Q: How can a nanobody grip a site that mixes oily side chains with acidic ones, covering the first while leaving the second with water or polar partners? The target is a DUF3846 domain-containing protein from Bacillota.

Target sequence: MKDDNKIRVLKIEPGKMPYEKEMVNDLEGIQAEVGGFFECVYLEDGCIAVVNEEGKLNGMELNRRIGNDIIAGPFFICGDSEDGEFVSLTDVECEKYMGEFKGIPEFSGDEPEAQPRMTFISFKY

Starting binder: EVQLLESGGGEVQPGGSLRLSCAASGFTIRRYLMSWYRQAPGKQREWVSEIYPGSITRYAESVKGRFTISRDNAKNTLYLQMSSLRAEDTAVYYCAKTRHLNGELYVLHWGQGTLVTVKP

Predicted starting complex, target first:
């Protein structure tokens, strides 16, 4: 019902220039933006890249490098509140990340960071 | 090493309230999907609630509106505020570090559990 459930983010898709958009800040909205379940990569200025947590395992297109990792699939950048909520980017933050991600890289697919990692997972009741 | 230590369980009358705590060490809880589960005597362990990075929350239908999951990132502690407690809420409550894999929820680490008893 309330429009205050929306936040302004910078959306970054494989092969495309970044763009600003509003998104619905709930689980369904986030999943729609990244194509599934998500994880967070914390950026140096306190902003967050919200990425598909299984993008490489699901065979999504390689998108951008962040730090020592290559992100597969669409992702977005948002702010992080003191309470740990996703919040809108400021105009300055949007401009900063627009500049950082405007380049569209090419990946061979052979990069070590392009490979999915195996994790040992157990379920107990 | 990852450790999860629950506390705050106890006996309470129907309609009462309790707050469970889960002190985490070995990882930063704000970065992970954290969950509460419970197991009543003779029953299978069941999912109760979860909190994502970004503080997005979900609840089992049986507790929606009565329970609130939250966390204090500075203390690295997960909470479950329980209100309007009922006899069927009697269970051992477990904190869990969780993730999705292939669309399924998996538990990476379990806590020790804390007993909540709602006296009839």
């Amino acid at each position: 019902m309330k429009d205050d459930n929306k936040i302004r983010v910078l959306k970054i898709e494989p092969g495309k220039m970044p763009y600003e958009k509003e998104m619905v800040n709930d689980l369904e909205g986030i999943q729609a933006e990244v194509g599934g379940f998500f994880e967070c990569v914390y950026l140096e200025d306190g902003c967050i890249a919200v990425v598909n947590e299984e993008g490489k395992l699901n065979g999504m297109e390689l998108n951008r490098r962040i730090g020592n990792d290559i992100i597969a699939g669409p992702f977005f950048i948002c702010g992080d509140s003191e309470d740990g909520e996703f919040v809108s980017l400021t105009d300055v933050e949007c401009e900063k990340y627009m500049g950082e991600f405007k380049g569209i890289p090419e990946f061979s697919g052979d990069e070590p960071e392009a490979q999915p990692r195996m994790t040992f997972i157990s379920f107990k009741y | 090493e990852v450790q999860l230590l629950e506390s705050g369980g106890g006996e309470v009358q129907p309609g009462g309230s309790l707050r469970l705590s889960c002190a985490a060490s070995g990882f930063t809880i704000r970065r992970y999907l954290m969950s509460w589960y419970r197991q009543a005597p003779g029953k299978q362990r069941e999912w109760v609630s979860e909190i994502y990075p970004g503080s997005i929350t979900r609840y089992a239908e049986s507790v929606k509106g009565r329970f609130t999951i939250s966390r204090d990132n500075a203390k690295n502690t997960l909470y479950l505020q329980m209100s309007s407690l009922r006899a069927e809420d009697t269970a051992v409550y477990y904190c869990a570090k969780t993730r999705h894999l292939n669309g399924e929820l998996y538990v990476l680490h379990w806590g020790q559990g804390t007993l909540v008893t709602v006296k009839p």

A: It needs to match both shape and chemistry. Every structure and outcome here is a computer prediction, with nothing measured in a lab. Residues are numbered sequentially along each chain, without an antibody scheme. Each candidate makes changes to the baseline, meaning the best binder so far.

Q: Tyr52 rests against target Leu27 and Phe38, while Leu101 grazes target Glu54, Leu57 and Ile121. Does changing Tyr52 to Phe and Leu101 to Lys strengthen binding?

A: No, predicted binding about matches the baseline, which stays. Phe52 keeps both contacts and adds target Phe37, and Lys101 lies against target Glu54. The tyrosine hydroxyl seems dispensable.

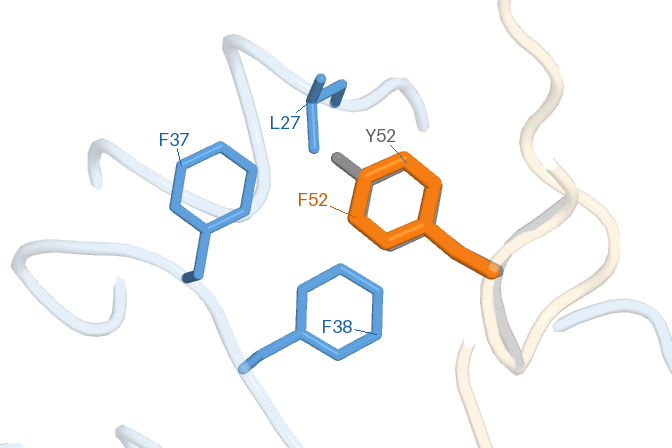
Tyr52 to Phe beside target Leu27, Phe37 and Phe38, with the old side chain gray, the new orange and the target blue. Dashes in these pictures mark polar contacts in a single prediction; the text goes by what most predictions agree on, which may be fewer bonds.

Q: Arg30 forms a salt bridge with target Asp80, and Ile56 contacts target Asp26, Leu27 and Ile30. Does Arg30 to Phe with Ile56 to Trp outperform the baseline?

A: No, it is predicted to underperform badly, with no reliable placement on the target. Losing the charge pair or adding a bulky indole could be responsible.

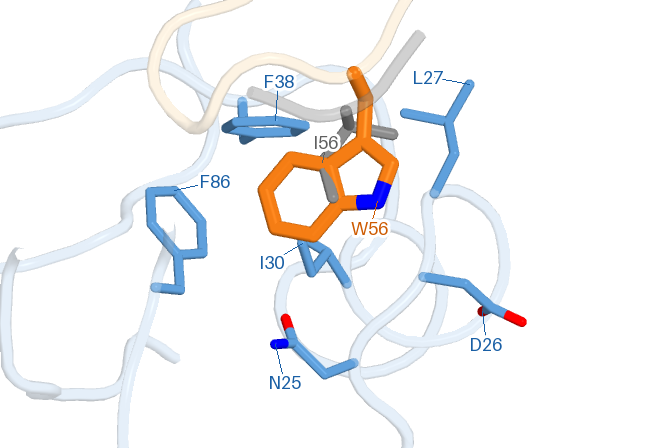
Ile56 to Trp near target Asp26, Leu27, Ile30 and Phe86.

Q: Gly54 hydrogen-bonds to target Gly84, backbone to backbone, and His100 leans on target Phe37. Is binding worse or better with Gly54 to Phe and His100 to Leu?

A: Much worse, the prediction suggests, and the pose is uncertain. A ring replacing glycine may crowd the backbone pairing, while leucine lacks histidine's polar nitrogens.

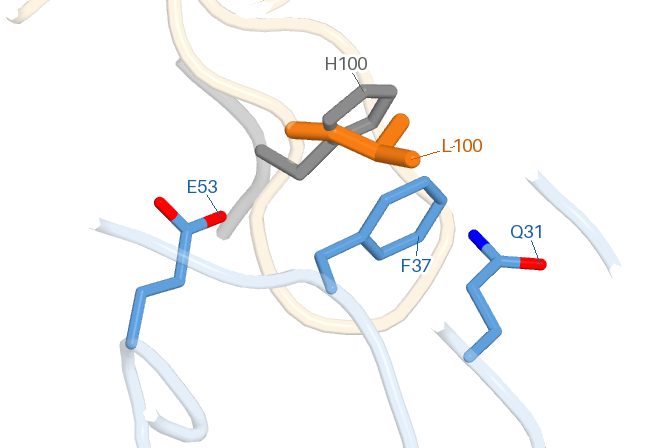
His100 to Leu, overlaid on the baseline pose, near target Gln31, Phe37 and Glu53.

Q: How do Arg31 to Ser and His100 to Arg look for binding? The old residues touch target Tyr42 and Phe37, respectively.

A: Poor; predicted binding deteriorates sharply, leaving no trustworthy contacts. Serine may be too short to reach the tyrosine, and arginine may fit badly where a compact ring sits.

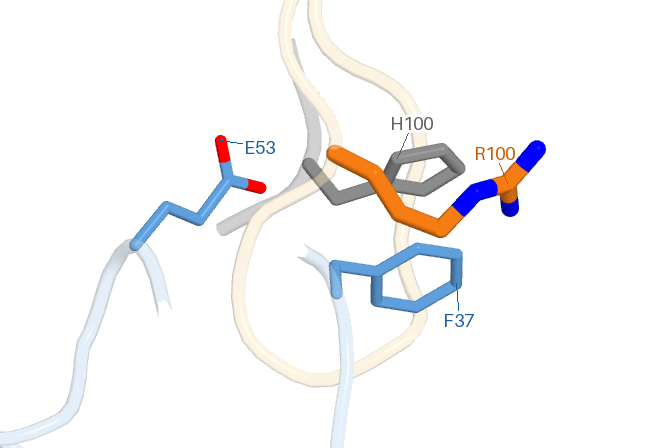
His100 to Arg, overlaid on the baseline pose, beside target Phe37 and Glu53.

Q: Tyr52 covers target Leu27 and Phe38, and Pro53 meets target Cys40. Is binding preserved, improved or reduced after Tyr52 to Asp and Pro53 to Leu?

A: Reduced, by prediction, with no dependable pose. A carboxylate probably suits that oily patch poorly, and removing proline may loosen the CDR2 loop.

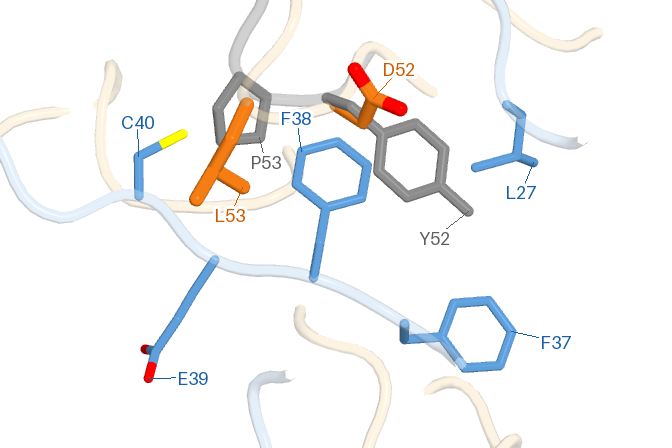
Tyr52 to Asp and Pro53 to Leu, overlaid on the baseline pose, near target Leu27, Phe38 and Cys40.

Q: His100 touches target Phe37, and Tyr106 touches target Ile121. Do His100 to Asp and Tyr106 to Met bring stronger binding?

A: No, modelled binding weakens greatly, and the arrangement is unresolved. One possible cause is repulsion between the new aspartate and target Glu53.

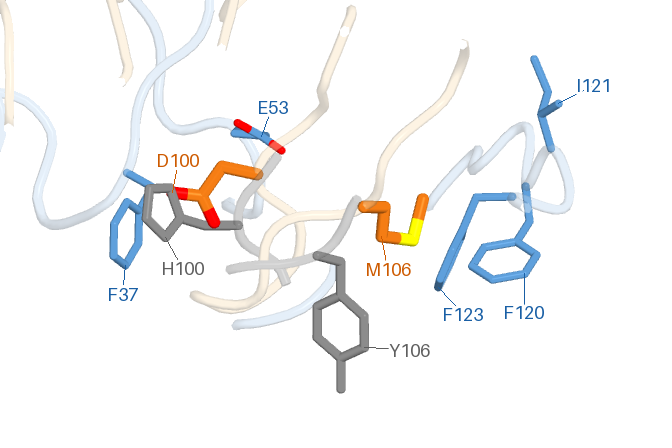
His100 to Asp and Tyr106 to Met near target Phe37, Glu53 and Ile121.

Q: Gly54 and Asn102 use their backbones to hydrogen-bond with target Gly84 and Glu54, respectively. Does Gly54 to Asp with Asn102 to Thr beat the baseline?

A: No, it falls far short in the prediction and finds no convincing position. Aspartate brings negative charge near target Asp80, and branched threonine might distort the CDR3 loop.

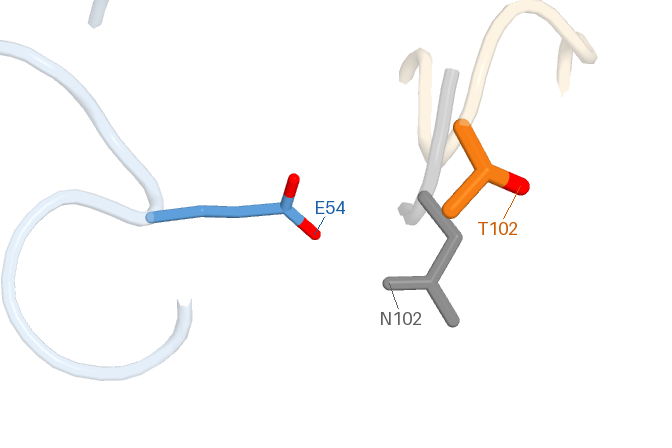
Asn102 to Thr, overlaid on the baseline pose, beside target Glu54.

Q: Does binding get worse or better with Arg31 to Tyr and Gly54 to Asn, at the contacts with target Tyr42 and Gly84?

A: Most likely worse, as computed, without a clear pose. Even a neutral side chain may be unwelcome at position 54, though the lost arginine could also matter.

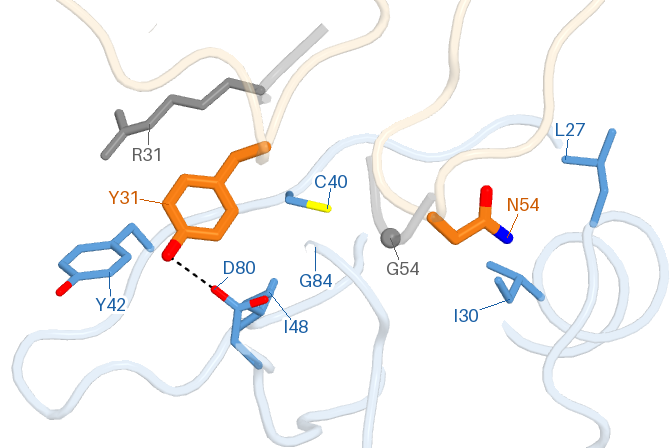
Arg31 to Tyr and Gly54 to Asn near target Tyr42, Asp80 and Gly84.

Q: Leu33 has no consistent target contact, whereas His100 has target Phe37. How do Leu33 to Asn and His100 to Tyr look?

A: Poor; expected binding declines, and the placement is doubtful. An aromatic ring alone may not replace histidine, or Leu33 may support the binder's own loops.

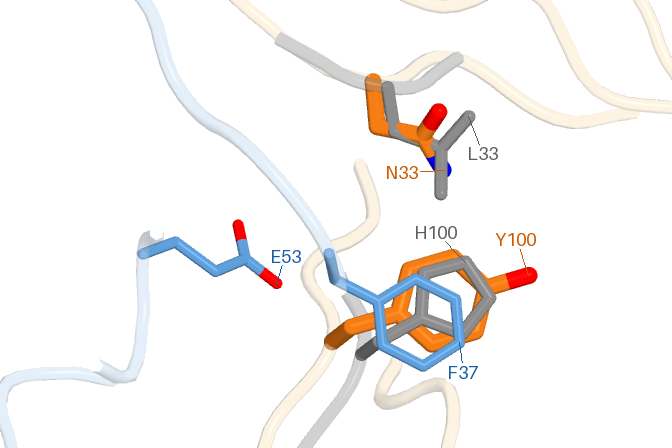
Leu33 to Asn and His100 to Tyr with target Phe37 and Glu53.

Q: Is binding preserved, improved or reduced following Gly54 to His and His100 to Phe, where the baseline meets target Gly84 and Phe37?

A: Greatly reduced in the prediction, with no settled pose. Every candidate replacing Gly54 or His100 so far loses ground, suggesting both have particular roles, although neither is changed alone.

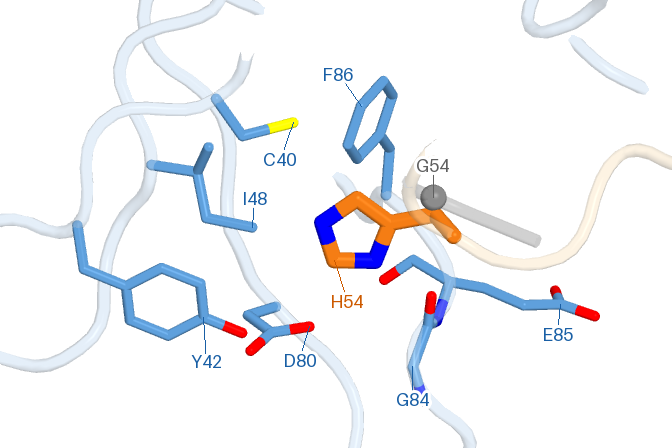
Gly54 to His near target Cys40, Asp80, Gly84 and Phe86.

Q: Ser55 hydrogen-bonds to the backbone of target Gly84, and Ile56 sits against target Asp26, Leu27 and Ile30. Do Ser55 to His and Ile56 to Tyr strengthen binding?

A: Yes, stronger binding is predicted, and this becomes the baseline. Tyr56 keeps those contacts, reaches target Phe86 and hydrogen-bonds to target Asn25. His55 bonds to the backbone of target Asp83 and lies along Gly84 and Glu85. Elsewhere, binder Arg99 and His100 gain hydrogen bonds to target Glu53. Tyrosine plausibly suits an oily patch with a polar rim, but either change could contribute.

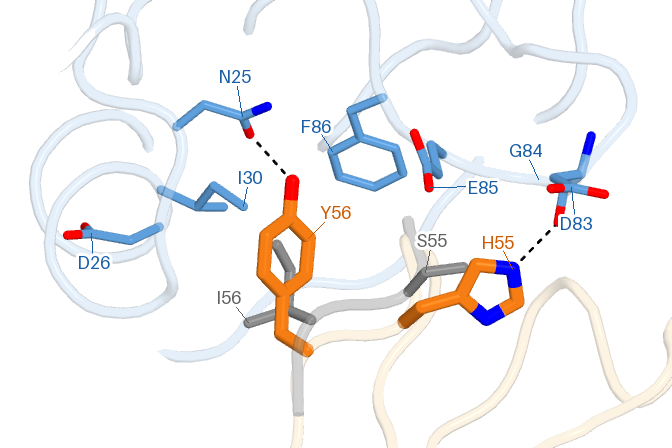
Ser55 to His and Ile56 to Tyr near target Asn25, Ile30, Asp83 and Phe86.

Q: In this baseline, Leu101's backbone hydrogen-bonds to target Glu54, and Tyr106 has no lasting target partner. Does Leu101 to Arg with Tyr106 to Val outperform it?

A: Yes, it outperforms in the prediction, and both changes carry forward. Arg101 only brushes target Glu54, Met118, Thr119 and Phe120, Val106 makes no regular contact, and binder Trp110 loses touch with target Tyr125. These contacts do not explain the gain, though positive charge may suit the acidic surroundings.

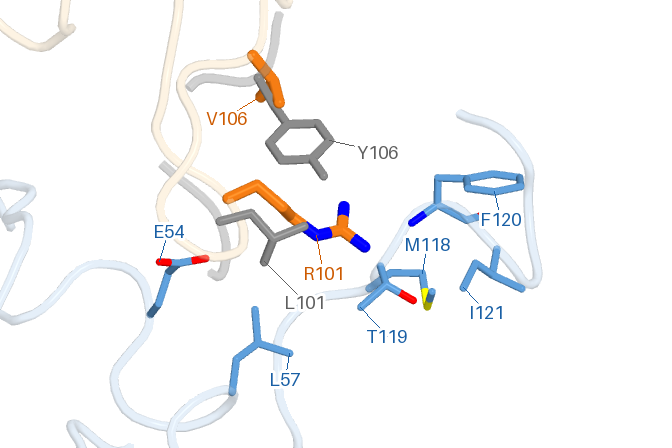
Leu101 to Arg and Tyr106 to Val near target Glu54, Met118 and Phe120.

Q: Thr28 has no stable target contact, while His55 meets target Asp83, Gly84 and Glu85. Is binding worse or better with Thr28 to Ile and His55 to Gly?

A: Better, by prediction, making this the baseline. Ile28 also lacks a stable contact, and Gly55 just skims target Gly84, whose backbone gains a hydrogen bond from binder framework residue Arg71. Removing the histidine ring may make room for that approach.

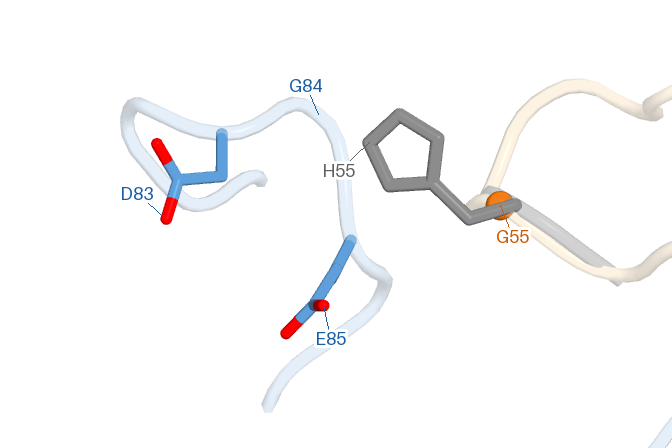
His55 to Gly beside target Asp83, Gly84 and Glu85.

Q: Tyr52 still covers target Leu27 and Phe38, and Arg101 now hydrogen-bonds to the backbone of target Arg117. How do Tyr52 to Ile and Arg101 to Asp look?

A: Poor; computed binding drops steeply, with no credible pose. Isoleucine may cover the patch less well than a flat ring, and aspartate may repel target Glu54.

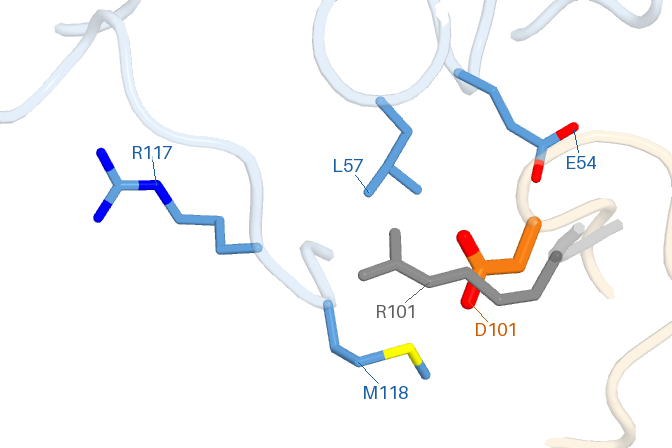
Arg101 to Asp, overlaid on the baseline pose, near target Glu54 and Arg117.

Q: Arg31 touches target Tyr42, and Tyr56 spans target Asn25, Asp26, Leu27, Ile30 and Phe86. Is binding preserved, improved or reduced after Arg31 to Glu and Tyr56 to Val?

A: Heavily reduced, as modelled. Glu31 still touches target Tyr42, but Val56 retains only target Asp26 and Leu27. Binder Arg99 and His100 lose their hydrogen bonds to target Glu53, although Gly54 gains a backbone bond to target Phe86. Reduced coverage and a charge reversal facing an acidic target are both plausible causes.

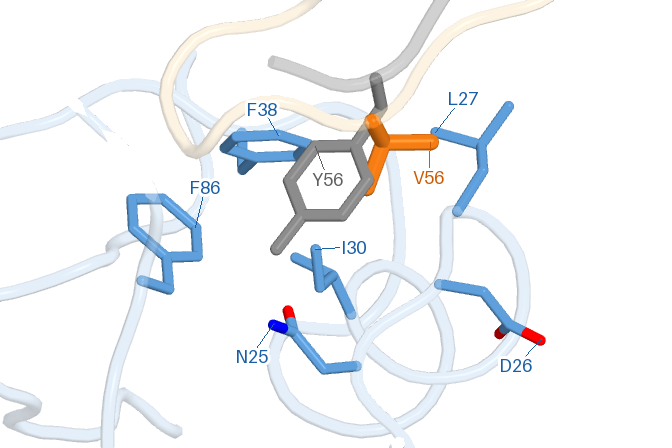
Tyr56 to Val near target Asn25, Asp26, Leu27, Ile30 and Phe86.

Q: Arg58 rests on target Leu27, and Leu108 grazes target Phe120. Do Arg58 to Pro and Leu108 to His bring stronger binding?

A: No, predicted binding weakens severely and the placement is unreliable, so the baseline stays. Proline lacks arginine's reach and a backbone hydrogen-bond donor, so it may disrupt the strand, though histidine's share is unknown.

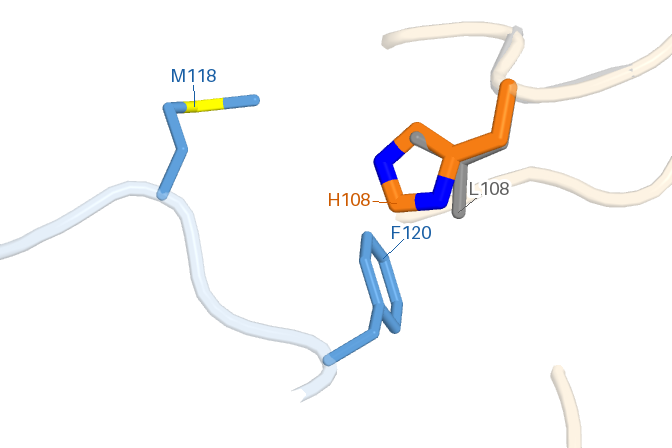
Leu108 to His, overlaid on the baseline pose, near target Met118 and Phe120.

Q: Which design comes out best overall?

A: The one carrying Thr28 to Ile, Ser55 to Gly, Ile56 to Tyr, Leu101 to Arg and Tyr106 to Val. It is predicted to bind far better than the start, with moderate confidence in its interface.

Final binder: EVQLLESGGGEVQPGGSLRLSCAASGFIIRRYLMSWYRQAPGKQREWVSEIYPGGYTRYAESVKGRFTISRDNAKNTLYLQMSSLRAEDTAVYYCAKTRHRNGELVVLHWGQGTLVTVKP

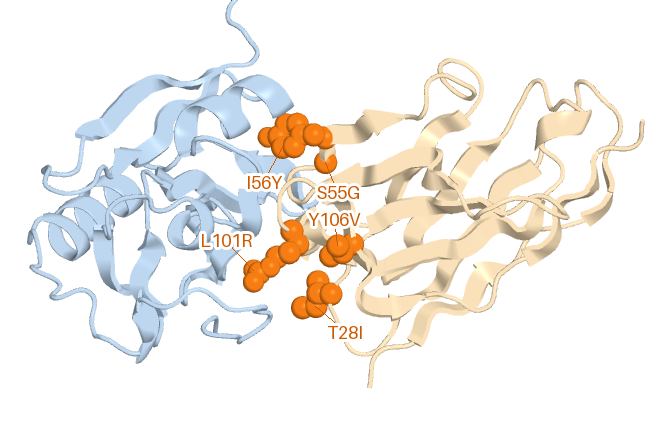
The final complex, with the target pale blue, the binder pale orange and side chains that differ from the start as orange spheres.

Q: What does this target want from a binder?

A: The predictions favor aromatic rings in CDR2: one at position 52 over target Leu27 and Phe38, and Tyr56 reaching target Phe86 and Asn25. Between them they favor Pro53 against target Phe38 and Cys40, Gly54 pairing with target Gly84, and a small residue at 55. Framework Arg71 and Asn73 hydrogen-bond to the target backbone nearby.

They also favor positive and polar partners for the acids. Binder Arg30 and Arg99 form salt bridges with target Asp80 and Glu39, His100 engages target Phe37 and Glu53, and the backbones of Asn102 and Gly103 bond to target Glu54. Binder Arg31, Arg58 and Arg101 reach target Tyr42, Leu27 and Arg117, respectively.

Because the changes come in pairs, each preference is an inference. On that basis, the predictions favor avoiding new acidic residues at the interface, side chains at 54, replacements for His100, proline at 58, and small aliphatic residues in place of the rings at 52 and 56.